User: A cysteine in a loop marks the rim of a largely helical, hydrophobic site on my target, a NifU family protein from Myxococcia.

The target sequence is: MTAVSIPEGQGALRALVDTVLAPLVAKDGGILQWVRRVDGVVEVSLSGACLGCPAQRDTADAVLLPAMRAVDPSVTSVRVVPRFLP

The starting minibinder, 93 residues long, is: SRKARMRARLLRFGESFAEDLVRKNPELAEDVDDIDFDDPEDIYEKFDELWEKLQAKAERDPSVSPSFRMMVRNLRLFVLAFKALLEEVEAMP

Backbone model:
């Protein structure tokens, strides 16, 4: 995924998303992209075979948030936003 | 040490996933109770075994609920992410 620009983020946390989580999501038929971080809230876009809002939020809460907190404990929540880049 | 701190955070990743899994799926409590959450290899191996068991059930039984399929998908993603992070931690000096 060499064409995707990273709009904002922390170095280690952004690396987690881009190099670990996004490839794993892609194997599952989804697309995970870093959008930005504001304070403790990390915004990502997430799409794929399981497209409903409850499924997307469940994945963010169950897997993405705890994985991010393993890298950076100051992350408090993950928010799934529309798949657009500025 | 940085490696030790990252290892401890990886263990907490496993604990957080397990707590959420059991909260949403109380019938899995016995499977999760067998896991040694002080041992990252045991966390990986036991959740991978659980994933195989539950994935086989989903393949065998077309009537499993959408929430069951979502749980199995999240479990797969967790197992792969945990293994990738464990490998990164183990490679640290």
């Amino acid at each position: 995924m060499t064409a995707v620009s990273i709009p904002e983020g922390q170095g280690a946390l952004r690396a987690l998303v881009d190099t670990v989580l996004a490839p794993l999501v892609a194997k599952d038929g989804g697309i995970l992209q870093w959008v930005r971080r504001v304070d403790g809230v990390v915004e990502v876009s997430l799409s794929g075979a399981c497209l409903g809002c409850p499924a997307q939020r469940d994945t963010a809460d169950a897997v993405l948030l705890p994985a991010m907190r393993a890298v950076d404990p100051s992350v408090t929540s993950v928010r799934v936003v529309p798949r657009f880049l500025p | 040490s940085r490696k030790a701190r990252m290892r401890a955070r990886l263990l907490r990743f496993g604990e957080s996933f397990a707590e959420d899994l059991v909260r949403k799926n109380p019938e899995l409590a016995e499977d999760v109770d067998d896991i040694d959450f002080d041992d990252p290899e045991d966390i990986y191996e036991k959740f991978d075994e659980l994933w195989e068991k539950l994935q086989a059930k989903a393949e065998r039984d077309p009537s499993v609920s959408p929430s069951f399929r979502m749980m199995v998908r999240n479990l797969r993603l967790f197992v792969l992410a945990f293994k990738a992070l464990l490998e990164e931690v183990e490679a640290m000096p």

How do they meet?

Expert: All structures and outcomes here are computed predictions, with no experimental check. The binder's helix 1 lies along the target from D58 to P73, while its helix 4 reaches target residues including L16, L24, D28, V63 and that cysteine, C50. Each mutant is compared with the current lead, initially the starting design.

User: What does R to Y at position 76 do to the binder?

Expert: It makes a far poorer predicted binder. Binder R76 forms a salt bridge with target D28, and with tyrosine there is no reliable placement on the target. Losing the positive charge probably contributes.

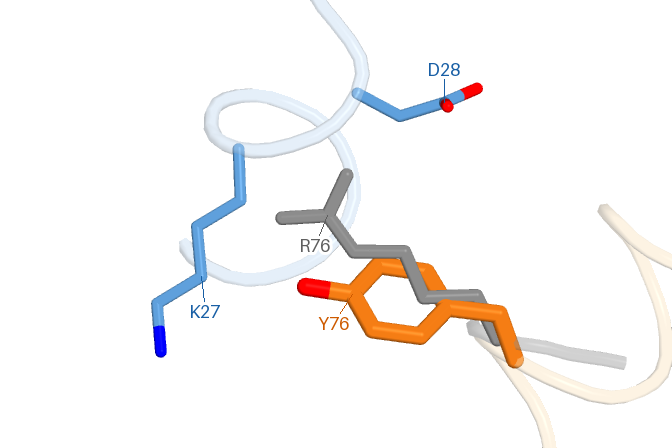
R to Y at position 76 near target K27 and D28, with the old side chain gray, the new one orange and target residues blue. Each close-up shows one of several predicted models, with close polar atoms joined by dashes; the text counts only contacts that most of the models share.

User: And S to N at position 16?

Expert: This mutant is a much poorer predicted binder. The binder's small S16 rests against target P66. Asparagine may be too bulky there, though the mutant's pose is too uncertain to tell.

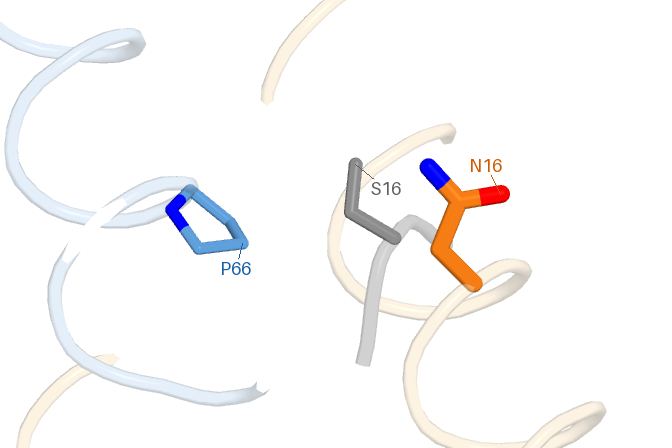
S to N at position 16, beside target P66.

User: How about L to I at position 77?

Expert: The result is a poorer predicted binder. Binder L77 nestles against target L24, V25 and V63, whereas the mutant has no dependable pose. Isoleucine branches closer to the backbone, which may fit this patch less well.

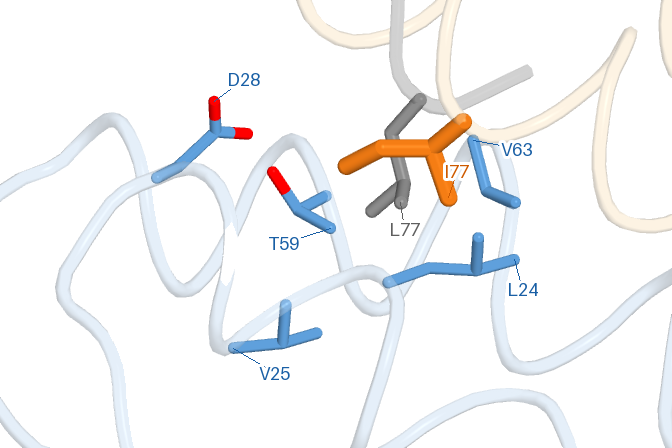
L to I at position 77, among target L24, V25 and V63.

User: What comes of R to Q at position 73?

Expert: A far poorer predicted binder. Binder R73 lies against target D28 and C50, and with glutamine the docking becomes uncertain. Arginine's reach and its charge near the aspartate may both matter.

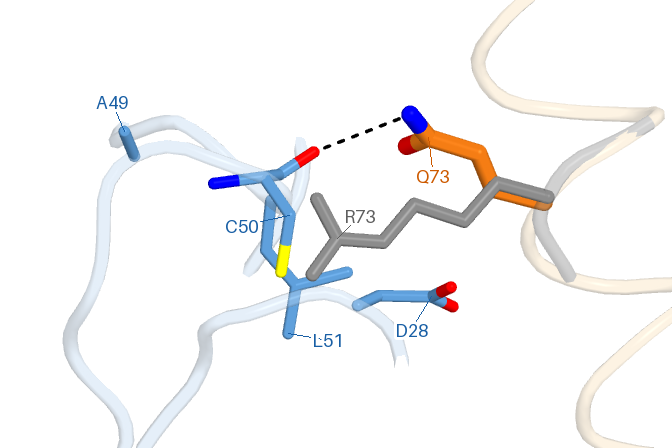
R to Q at position 73, near target D28, C50 and L51.

User: What about L to F at position 77?

Expert: That is a poorer predicted binder. The ring keeps leucine's partners and adds target T59 and L64, but binder S16 leaves target P66 and binder N74 leaves target V63. Accommodating it seems to disturb other contacts.

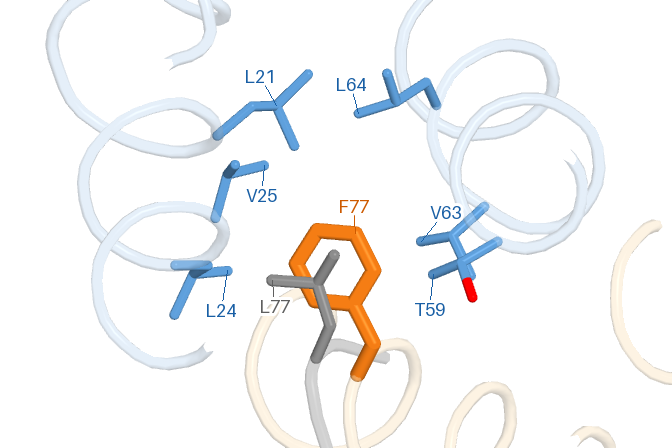
L to F at position 77, with target L24, V25, T59, V63 and L64.

User: And L to G at position 85?

Expert: Glycine gives a much poorer predicted binder. Binder L85 touches target L16, and without that side chain no trustworthy pose emerges. Glycine may also weaken the helix.

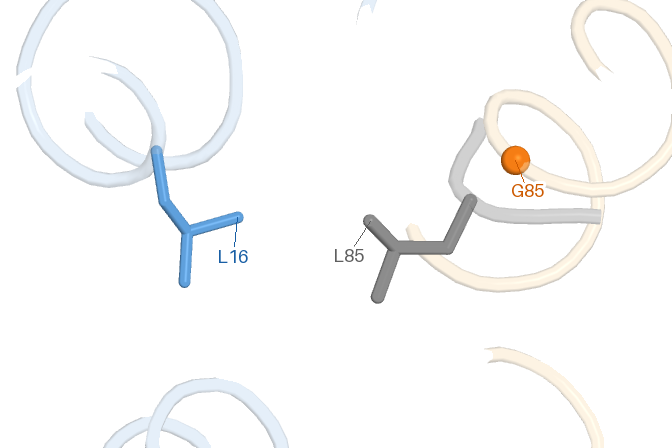
L to G at position 85, beside target L16.

User: How does L to M at position 77 fare?

Expert: It is a poorer predicted binder. Methionine keeps target V63 and reaches T59 but gives up L24 and V25, while binder F17 loses target V63. With isoleucine and phenylalanine also behind leucine, shape appears to count beyond hydrophobicity.

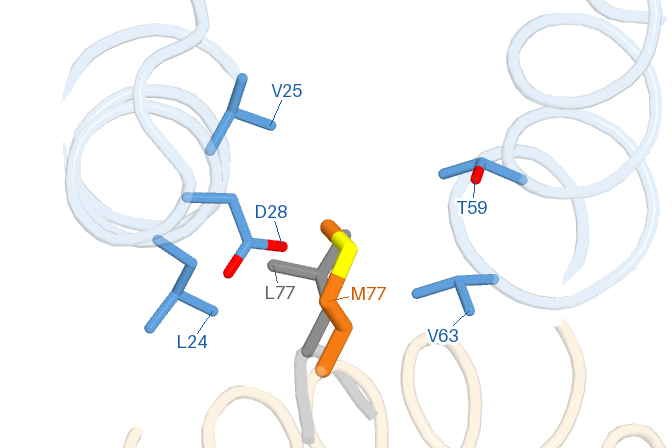
L to M at position 77, with target L24, V25, T59 and V63.

User: What happens with R to M at position 9?

Expert: The design becomes a far poorer predicted binder. Binder R9 sits against target A70 and P73 and hydrogen bonds to the V71 backbone. Methionine's side chain cannot donate that bond, which may be why the mutant has no convincing placement.

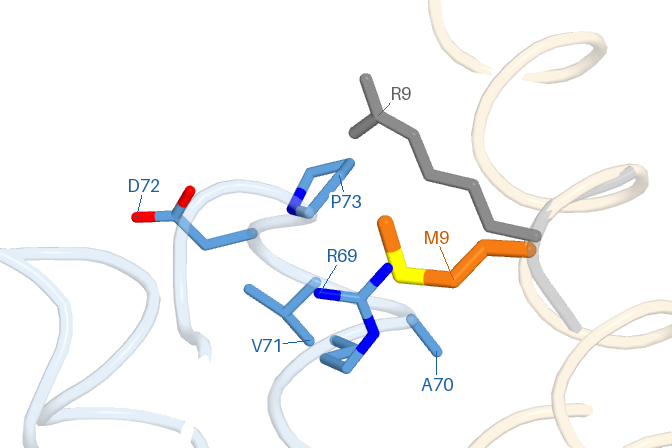
R to M at position 9, overlaid on the current lead's pose near target A70, V71 and P73.

User: And N to Y at position 74?

Expert: This is a much poorer predicted binder. Binder N74 hydrogen bonds to target D58 and T59 and fits against T59 and V63. Tyrosine leaves the pose unresolved, plausibly because its ring is too large for this polar spot.

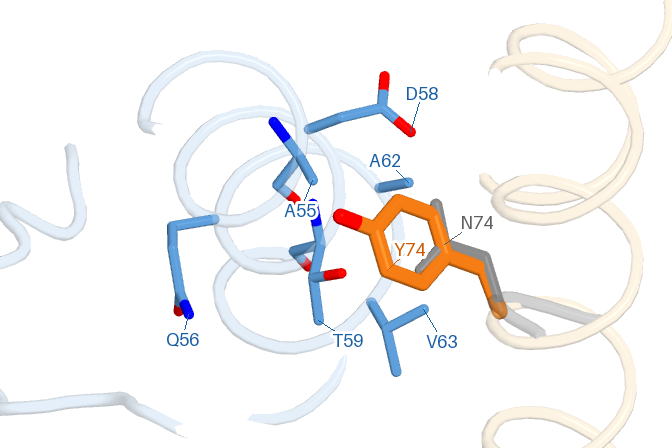
N to Y at position 74, overlaid on the current lead's pose near target D58, T59 and V63.

User: What about N to H at position 74?

Expert: Histidine yields a poorer predicted binder. It contacts target D58, T59, A62 and V63 and keeps the hydrogen bond to T59, but loses the one to D58. Binder K24 also loses its salt bridge to D58, and binder S16 and F17 part from target P66 and V63. Asparagine's compact amide seems the closer match.

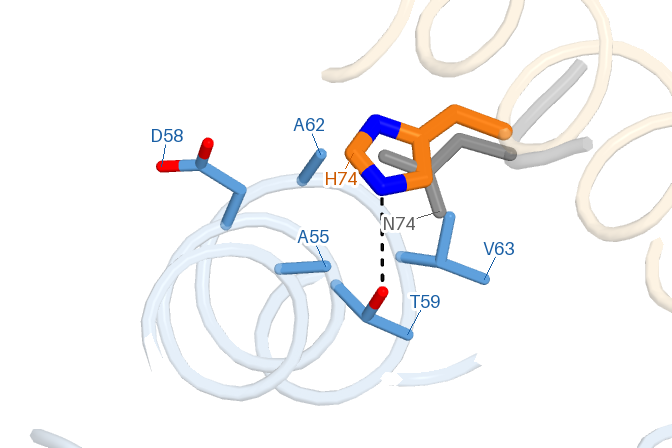
N to H at position 74, with target D58, T59, A62 and V63.

User: How does R to K at position 76 turn out?

Expert: The mutant is a poorer predicted binder. Lysine retains the salt bridge to target D28, so the contacts do not explain the drop. It costs less than tyrosine, suggesting that charge is part of what arginine supplies.

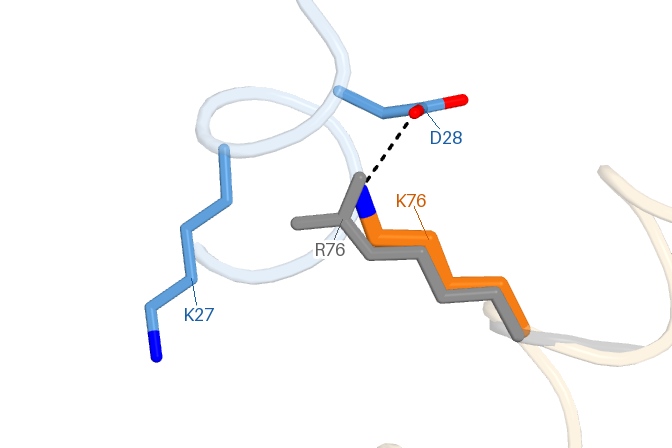
R to K at position 76, near target K27 and D28.

User: And F to G at position 17?

Expert: That leaves a poorer predicted binder. Binder F17 covers target V63, while glycine makes no lasting contact. The likely cost is lost hydrophobic burial, perhaps with a looser helix.

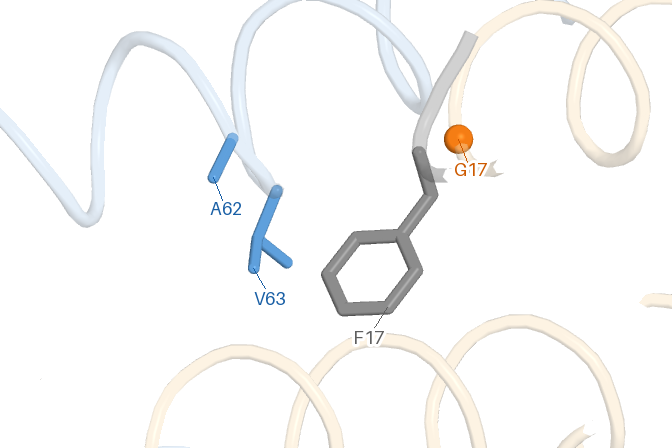
F to G at position 17, near target A62 and V63.

User: What does A to I at position 81 do?

Expert: It makes a better predicted binder. Binder A81 only grazes target L21 and L24, whereas isoleucine settles against both, apparently filling spare hydrophobic space. Binder L77 meanwhile trades target L24 and V63 for D28. This mutant becomes the current lead, so I81 carries forward.

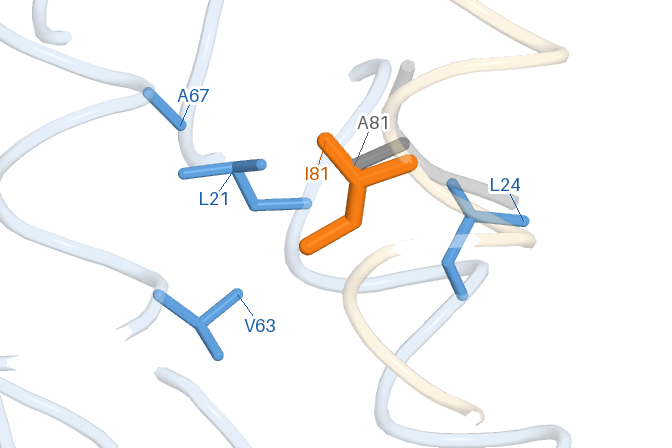
A to I at position 81, with target L21, L24, V63 and A67.

User: How about F to I at position 78?

Expert: It is a far poorer predicted binder than the current lead. Binder F78 just brushes target V63, and isoleucine makes firmer contact. Binder F13, L77 and I81 also gain target A70, V63 and A67, respectively. However, binder F17 loses target V63, K24 its salt bridge to target D58, and N74 its hydrogen bond to target T59. These losses may outweigh the added packing, or the ring may support the binder's own fold.

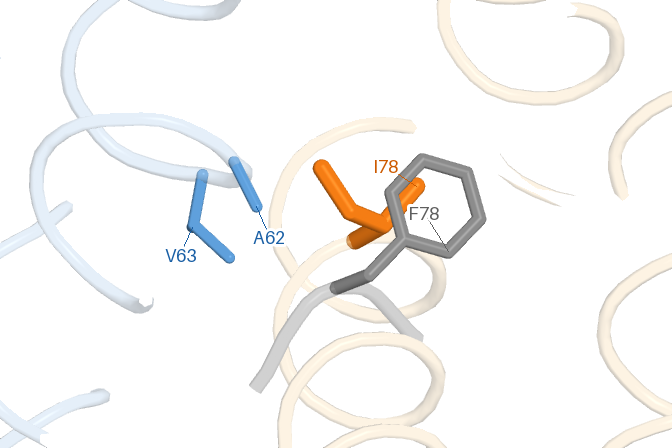
F to I at position 78, near target A62 and V63.

User: And L to Y at position 80?

Expert: A poorer predicted binder results. Either side chain touches target L24. Binder R2 gains a hydrogen bond to the target's I6 backbone, while binder L77 loses target D28. That exchange offers no clear explanation.

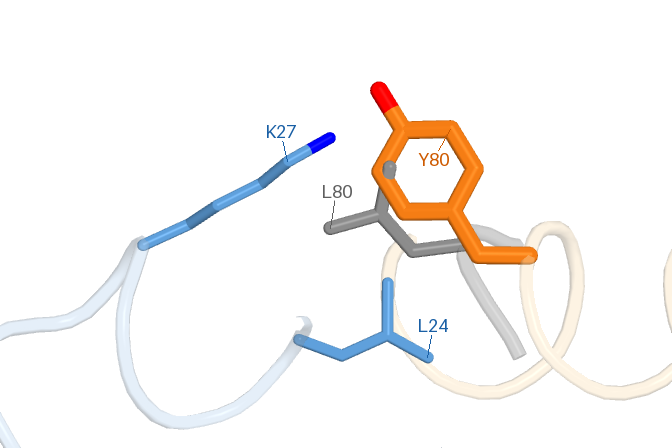
L to Y at position 80, beside target L24 and K27.

User: What comes of R to V at position 9?

Expert: Valine gives a poorer predicted binder. It keeps target A70 but loses P73 and the bond to the V71 backbone, and binder L80 comes off target L24. New contacts from binder F17 and N74 to target A62, and from binder L77 to target V63, apparently do not compensate.

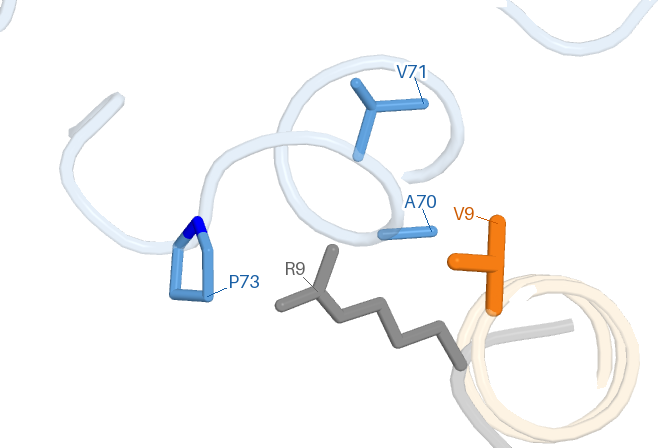
R to V at position 9, with target A70, V71 and P73.

User: What about E to N at position 88?

Expert: It is about as good a predicted binder as the current lead, which stays in place. Both side chains rest on target S5 and I6, so the negative charge seems dispensable.

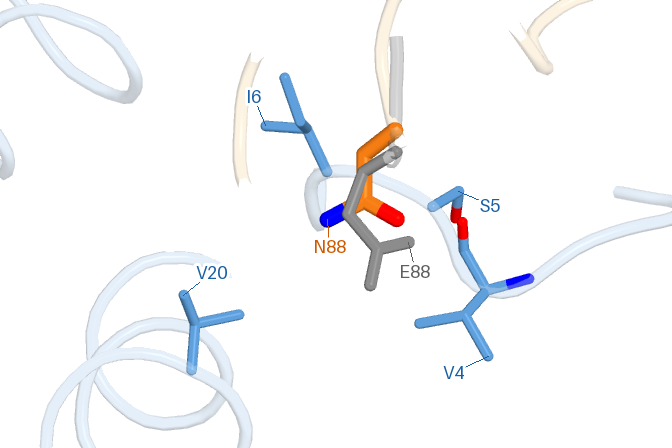
E to N at position 88, near target S5 and I6.

User: And R to I at position 9?

Expert: This one is a much poorer predicted binder. Of arginine's partners, isoleucine keeps only target A70. Binder R12 now touches A70 and bonds to its backbone, and binder N74 gains target A62, but binder F17, L77 and L80 lose target V63, D28 and L24, respectively. Methionine, valine and isoleucine all lack arginine's charged, hydrogen-bonding tip, a plausible shared weakness.

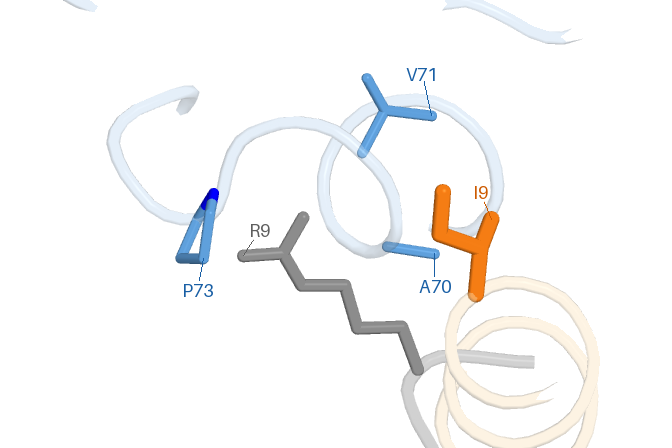
R to I at position 9, with target A70, V71 and P73.

User: How does E to I at position 88 fare?

Expert: The mutant is a better predicted binder and becomes the current lead. Glutamate touches target S5 and I6, while isoleucine contacts only I6. Elsewhere, binder M6 meets target V71, binder R9 bonds to the target's A70 backbone, and binder R73 gains a salt bridge with target D28. Since asparagine changes little, the benefit probably comes from hydrophobic pairing or these distant adjustments more than from removing the charge.

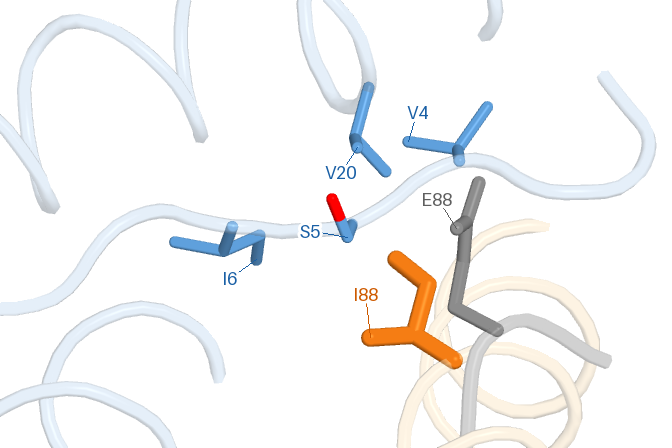
E to I at position 88, near target S5 and I6.

User: Which design is best overall?

Expert: The one combining two replacements, A to I at position 81 and E to I at position 88. It is a far better predicted binder than the start, with a confidently modelled interface.

Its sequence is: SRKARMRARLLRFGESFAEDLVRKNPELAEDVDDIDFDDPEDIYEKFDELWEKLQAKAERDPSVSPSFRMMVRNLRLFVLIFKALLEIVEAMP

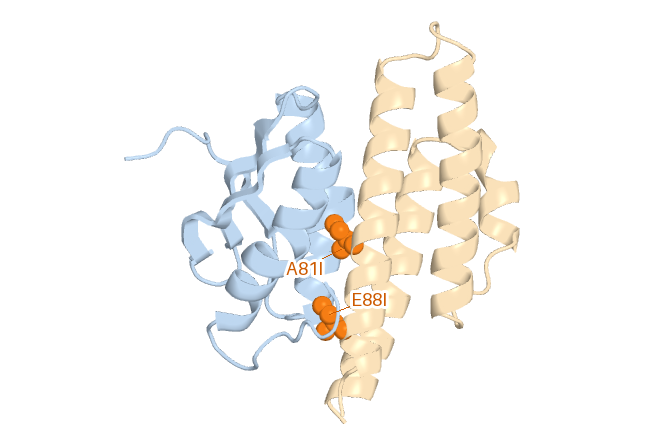
The whole complex, with the target pale blue, the binder pale orange and the replaced side chains, I81 and I88, as orange spheres.

User: What does this target want from a binder?

Expert: The predictions favor aliphatic side chains along binder helix 4: isoleucine at 81 against target L21 and L24, isoleucine at 88 against target I6, and leucines at 77, 80 and 85, which in the best design meet target V25, L24 and A67, respectively. They also favor keeping phenylalanine at binder positions 17 and 78, near target V63.

Around that patch, they favor specific polar partners: binder R9 bonding to the target backbone near A70, binder N74 bonding to target D58 and T59, and binder R73 pairing with target D28. Binder S16 and R76 are preferred over the replacements tried, although neither is a main contact in the best design.

They disfavor glycine at 17 or 85, hydrophobic replacements at 9, rings at 74, 77 or 80, and added packing that comes at the expense of the polar contacts with target D58 and T59.